Designing a minibinder against NADH dehydrogenase assembly factor 3

An arginine projects from a helix of the target, where it meets two backbone groups and an aspartate of the starting binder. Nearby lies a stretch of nonpolar side chains bordered by charged ones. The target is NADH dehydrogenase [ubiquinone] 1 alpha subcomplex assembly factor 3 from Roseobacteraceae, and the binder is a 63-residue minibinder. All structures and binding outcomes here are computed predictions, and none comes from an experiment.

Target sequence: MAREGQTMIGQGMQLNEVTFSEARPVDGYGPGFFRVGGVLHNGALLVTATRLSSWGGYEDSASLIALVGTVDVVFIGTGSEIAHIPTALRQKLEEAGLGVEVMNSPAACRTYNVLLSEGRRIALAVLPV

Starting binder: NAALESFLRLRRRLKLSERTQAVLLYALEVSDEDDGFYGFIRNIDDAKLRAFYEAFRKRYGIR

Structure prediction before any mutation:
């Protein structure tokens, strides 16, 4: 369920964006959704140690580029099965200096959680299964 | 092998501890059966993790 009325986050409450005081793992997923830090979110997500928002998928390179300088690697989860991402998307991210790792969404979430628990600067851009 | 290549890229870029390398490699290799995913990562026995990591390194010649 979406939260309402919370104002303790640095930019105030945003319906499509959540700010974390502590990093939250992906602790579940299913058709069309993910559970992050115990909270269900529908659709594609962009997650970092400090933030969660909707992700516009492969056409939304802008929100990934905005991470340059704040994360070192972006994990792209391609849904239930691994798939190629657009070459232009990968090239844009790599040319900006981001590491790019592509895998199916369950694997992306597992890998993200491992590296998040080690305090690494990483992001997860993930399509639902 | 895509999982091996991903592991090596991540290891090079992120300067990971030996334990983190082992957990990462395991996460890249296993298929996710469902809700066990998160609990698995938290509860893996260190001995099993070490045995898996050493077997993988031997299989692929990783130093």

That arginine is target R110. The binder's first helix lies against target strand residues V73, F75 and E101. Its second runs along the target helix bearing R110, T111, V114 and E118, and the following loop reaches target D27 and Y29. Each variant is made from the running best, initially the starting binder, and compared with it. Replacements are always in the binder.

1. Q: What does R13Y do in the first helix? A: It is predicted to weaken binding. The arginine rests against target D72, V73 and G99, whereas tyrosine only grazes V73, G99 and E101, and binder L14 also loses contact with V73. A flexible, positive side chain may suit this spot beside an aspartate better than a rigid ring. R13 stays.

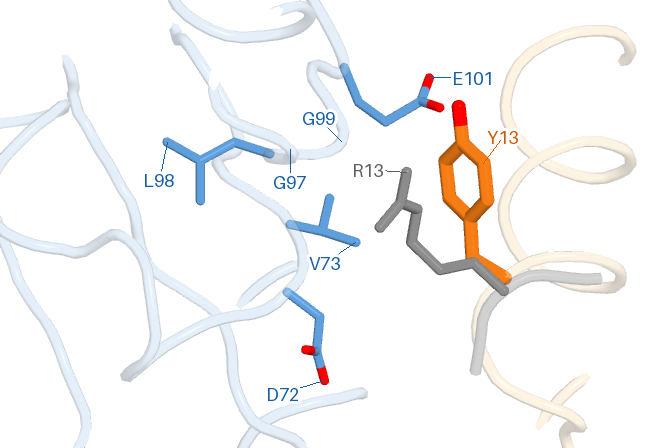
R13Y near target D72, V73, G99 and E101, with the old side chain gray, the new one orange and target residues blue. Here and below, any dashes link polar atoms that lie close in one sampled model; the description keeps to bonds found in a majority of the models.

2. Q: How do R9K and Y38H fare together? A: The variant is less likely to bind, by the model, and is dropped. In the running best, first-helix R9 forms a salt bridge with target E101, and loop residue Y38 lies against target D27 and N113. The variant cannot be placed reliably on the target. Lysine's shorter reach or histidine's smaller ring could be responsible.

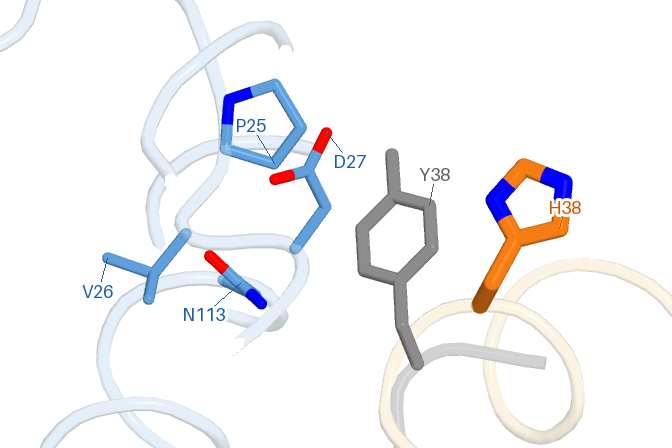
Y38H beside target P25, V26, D27 and N113.

3. Q: What follows from L10G in the first helix? A: The replacement is predicted to be severely damaging. Leucine sits against target V73, F75 and E101, and with glycine no dependable binding arrangement emerges. Removing the side chain probably uncovers a nonpolar patch, and glycine may also loosen the helix. L10 is retained.

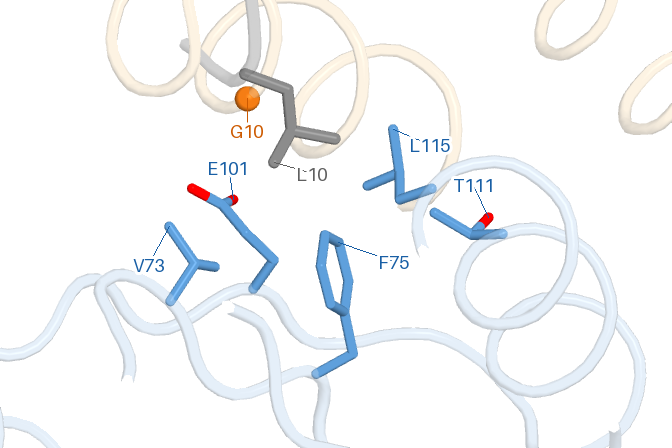
L10G facing target V73, F75 and E101.

4. Q: What happens with L16E and L28S? A: Binding is predicted to weaken greatly, and neither is kept. Loop residue L16 contacts target L115 and R120, while L28 in the second helix meets target M103. The variant's position on the target is uncertain. Both replacements put polar groups where leucine provided nonpolar contact, so either could account for the loss.

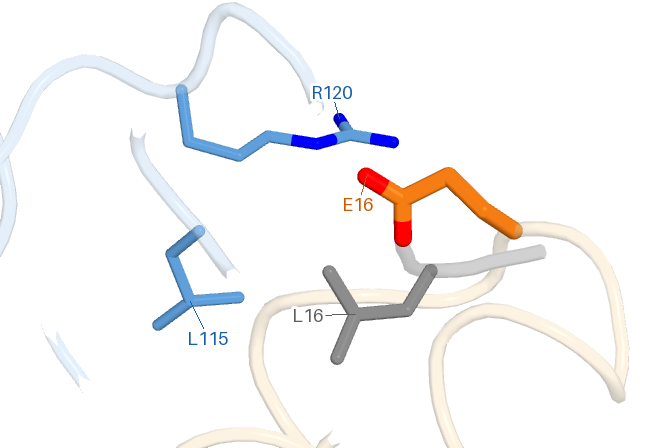
L16E near target L115 and R120, with the variant overlaid on the earlier design's pose.

5. Q: What is the effect of K15T with L28I? A: The pair is predicted to be neutral, so the running best stands. Loop position 15 keeps its hydrogen bond to target R120, presumably because it uses the backbone, and isoleucine keeps the contact with target M103. Binder L16 loses target L115 and R120, perhaps offset by new packing of binder R9 against E101 and binder L24 against L115.

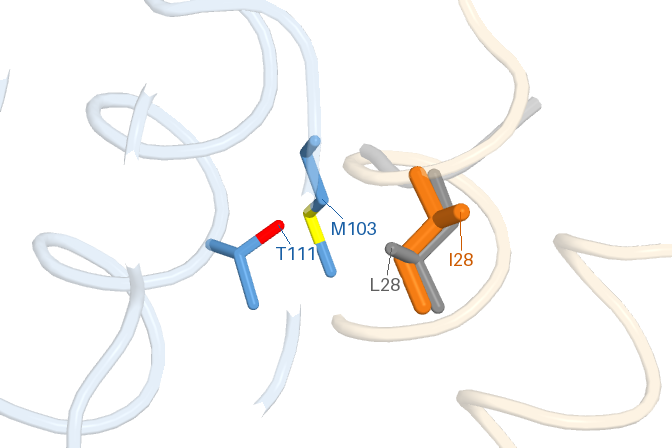
L28I beside target M103 and T111.

6. Q: How does L10R compare? A: It is predicted to be strongly deleterious and is discarded. Where leucine covered target V73, F75 and E101, arginine yields no trustworthy placement. Although E101 offers an opposite charge, burying arginine against valine and phenylalanine is probably too costly. Together with the glycine result, this suggests a need for nonpolar bulk here.

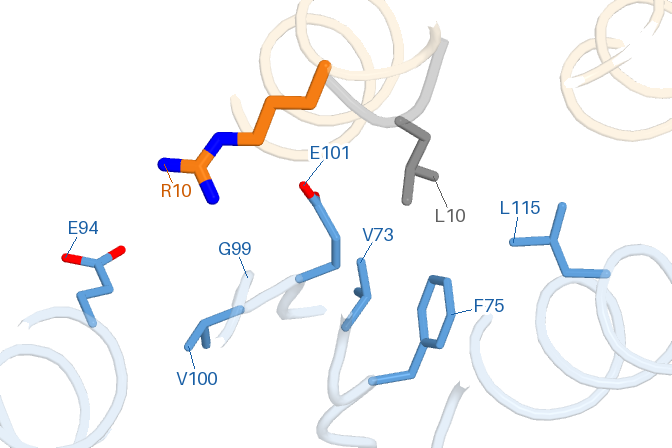
L10R near target V73, F75 and E101, with the variant superimposed on the earlier design's pose.

7. Q: What comes of combining R9K and V23W? A: By the model, this variant is far less likely to bind, and it is set aside. R9 pairs with target E101, and V23 in the second helix touches target V114, but the variant has no reliable docked structure. Tryptophan may be too large for the space between the helices, although lysine's share of the loss cannot be separated.

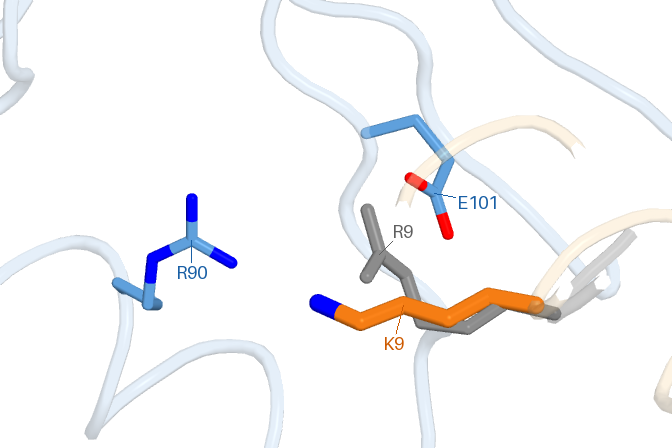
R9K with target R90 and E101.

8. Q: What do the loop replacements L14F and Y38V do? A: They are predicted to strengthen binding, and both enter the running best. Phenylalanine keeps leucine's contacts with target V73 and L115 and adds packing against R120 and I122, though the backbone hydrogen bond to R120 goes. Valine only brushes target V26 and N113, where tyrosine lay against D27 and N113. Binder L10 also loses target V73, and binder R13 loses target D72 and G99. Better filling of the nonpolar patch by F14 is a plausible explanation, but the pair shares the credit.

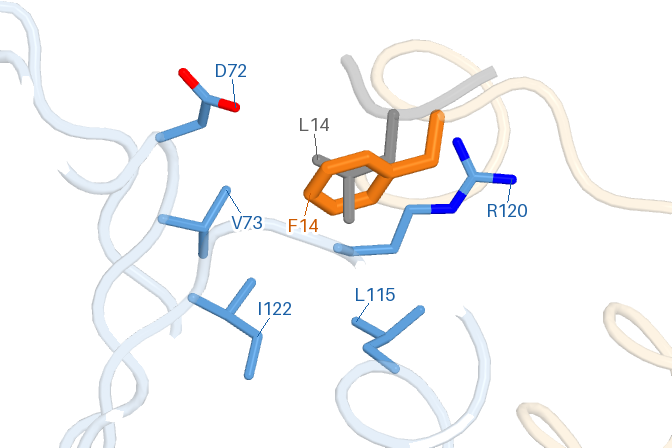
L14F among target V73, L115, R120 and I122.

9. Q: Does S31R, in the loop after the second helix, change anything? A: It is predicted to be tolerated, without gain, and is not adopted. Serine makes only glancing contact with target R110, and arginine finds no lasting partner. This side chain seems to contribute little to the interface.

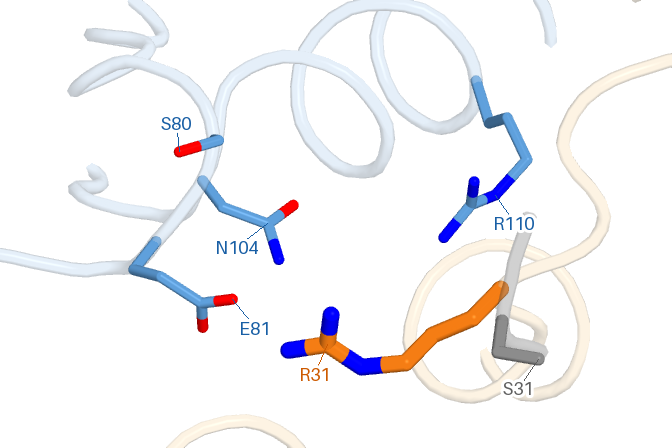
S31R near target S80, E81, N104 and R110.

10. Q: What is the result of F14K? A: The model makes binding far less likely, so F14 stays. The ring lies among target V73, L115, R120 and I122, and with lysine the binder has no well-defined placement. A positive charge is probably ill suited to a nonpolar patch edged by an arginine.

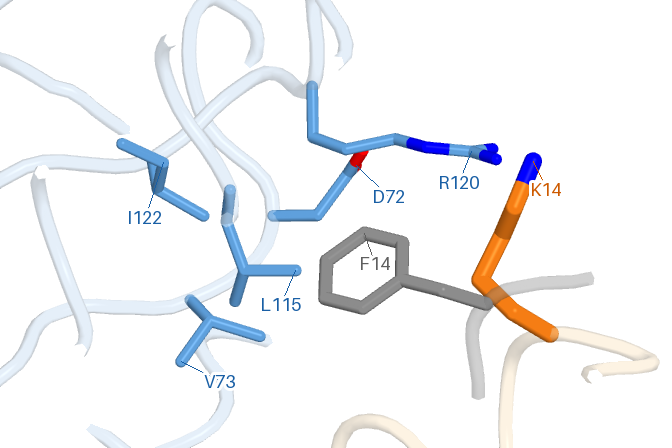
F14K among target V73, L115, R120 and I122, with the variant overlaid on the earlier design's pose.

11. Q: How does L28I fare alone? A: The prediction is neutral, and L28 remains. Both side chains rest against target M103. They are alike in size and nonpolar character, and this contact appears indifferent to where the chain branches.

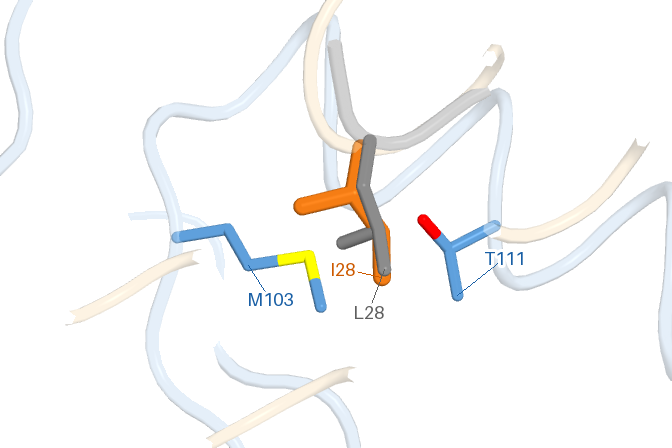
L28I with target M103 and T111.

12. Q: What happens when A27D accompanies V38L? A: The combination is predicted to be highly damaging and is rejected. A27 in the second helix nestles against target R110 and hydrogen bonds to it through the backbone. Aspartate still touches R110, but that bond disappears, as does the one from binder V30. Leucine at 38 loses valine's faint contacts with target V26 and N113, and binder L16 parts from target L115. Aspartate may disturb the fit around R110 despite its complementary charge, though V38L could contribute.

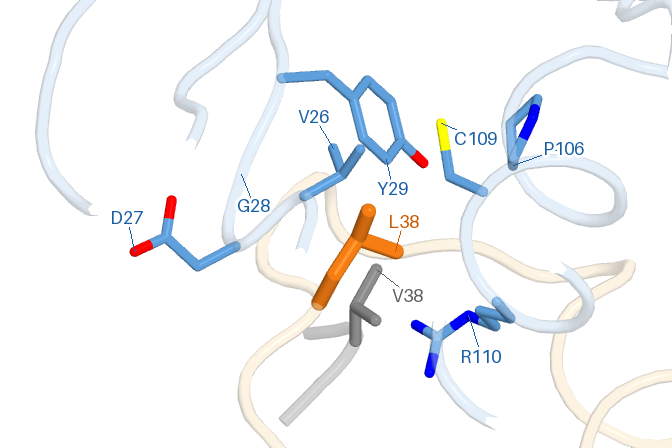
V38L with target V26, D27, Y29 and R110.

13. Q: What does F14M do? A: It is predicted to be deleterious, though less so than lysine, and F14 is kept. Methionine reaches target L115 and R120 but gives up the ring's contacts with V73 and I122, and binder L16 loses L115. Nonpolar character alone seems insufficient, and the breadth of the ring probably matters.

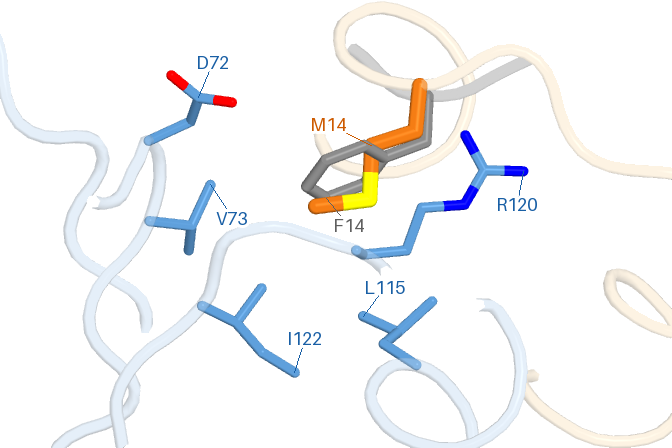
F14M among target V73, L115, R120 and I122.

14. Q: How does the loop replacement F37P fare? A: It is predicted to be beneficial and joins the running best. F37, which began against target C109 and R110, by now lies against target D27 and G28. Proline keeps those last contacts, adds target Y29 and makes a backbone hydrogen bond to target N113. Its ring restricts the backbone, which may hold the loop in a shape that fits this surface.

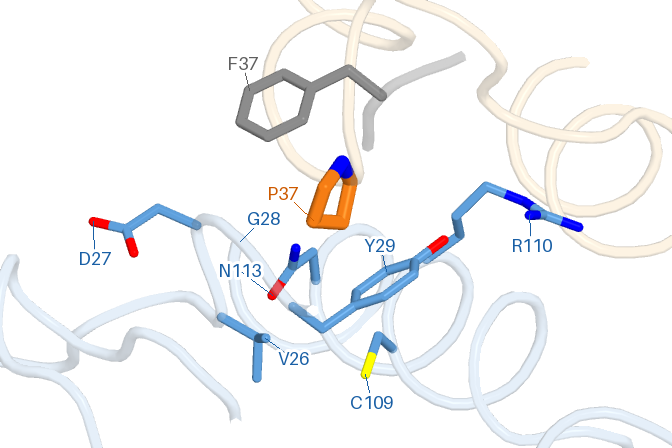
F37P near target D27, G28, Y29 and N113, with the old binder overlaid on the new pose.

15. Q: What follows from L28F with V38I? A: The pair is predicted to weaken binding, and neither is carried forward. Position 28 touches target M103 and T111 both before and after. Position 38, now settled against target P25 and D27, likewise keeps its partners. Both side chains grow, but the contacts do not explain the loss.

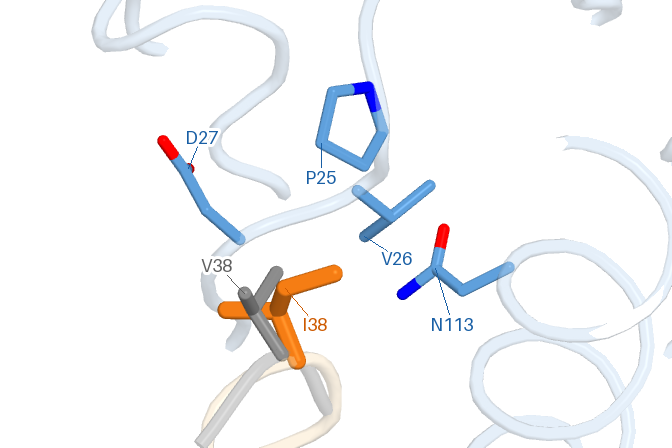
V38I beside target P25, V26, D27 and N113.

16. Q: What happens when V38Y restores the original tyrosine? A: The variant is about as likely to bind as before, by the model, so V38 stays. Tyrosine keeps valine's contacts with target P25 and D27 and adds N113. The extra contact brings no evident benefit.

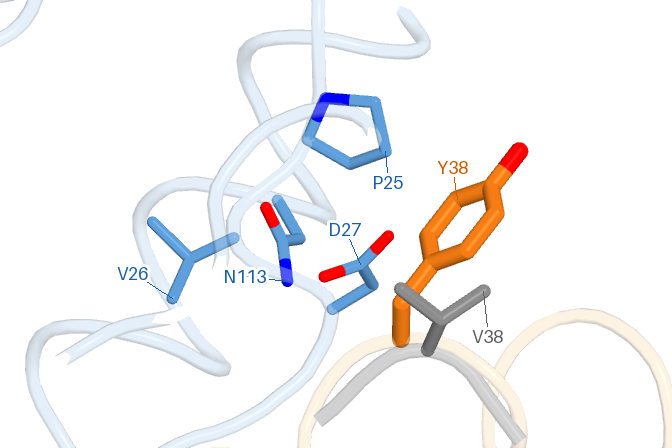
V38Y beside target P25, V26, D27 and N113.

17. Q: What is the effect of G36D in the same loop? A: It is predicted to be advantageous, and this variant becomes the running best. Glycine has no consistent target partner, and aspartate only skims target D27. The gains appear elsewhere: binder V30 packs against target R110, while binder D32 hydrogen bonds to target N104 and rests against P106. Replacing a flexible glycine may act indirectly by settling the loop.

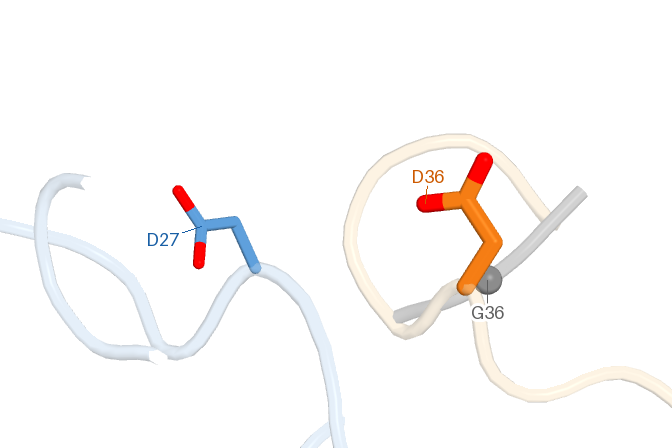
G36D next to target D27.

18. Q: How does V38Y fare with D36 in place? A: Here it is predicted to be deleterious, and valine is retained. Both side chains contact target P25 and D27, and binder I41 even gains contact with target V114, so the contacts offer no clear cause. The same replacement was neutral with G36, suggesting that its effect depends on the rest of the loop.

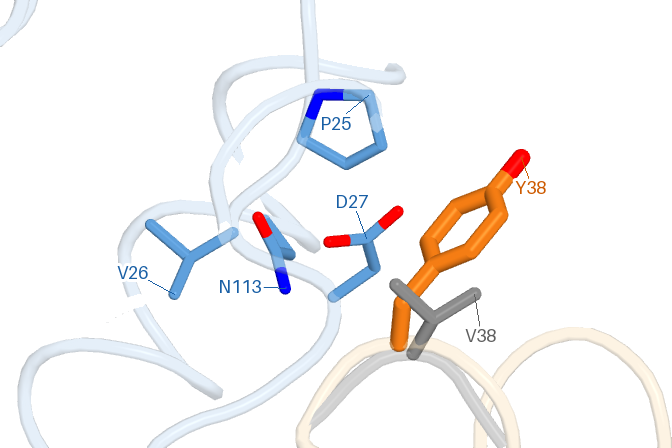
V38Y with target P25, V26, D27 and N113.

The best design overall is variant 17, carrying L14F, G36D, F37P and Y38V. By the model, it is far more likely to bind than the starting binder, and its interface is predicted with confidence.

Final binder: NAALESFLRLRRRFKLSERTQAVLLYALEVSDEDDDPVGFIRNIDDAKLRAFYEAFRKRYGIR

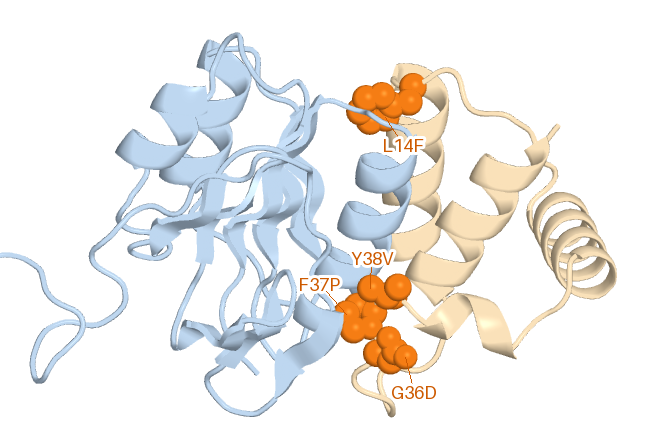
The whole final complex, with the target pale blue, the binder pale orange and side chains that differ from the start as orange spheres.

Against this target, the predictions favor nonpolar cover for the patch around V73, F75, L115 and I122, with leucine at binder position 10 and phenylalanine at 14. Binder L16, V23, L24 and L28 continue that cover over target L115, V114, T111 and M103, and isoleucine serves about equally at 28. Along the edges, binder S6 and R9 engage target E101, binder T20 hydrogen bonds to target E118, and arginine is preferred to tyrosine at binder position 13.

Around target R110, the favored design has backbone hydrogen bonds from binder A27 and V30 and a salt bridge from binder D32. The adjoining binder loop does best with aspartate at 36, proline at 37 and valine at 38, where shape may matter as much as direct contact.

The predictions argue against glycine or arginine at binder position 10, lysine or methionine at 14, and tyrosine at 38 once D36 is present. Polar residues at 16 and 28, large rings at 23 and 28, aspartate at 27 and lysine at 9 also call for caution, although that evidence comes only from paired replacements.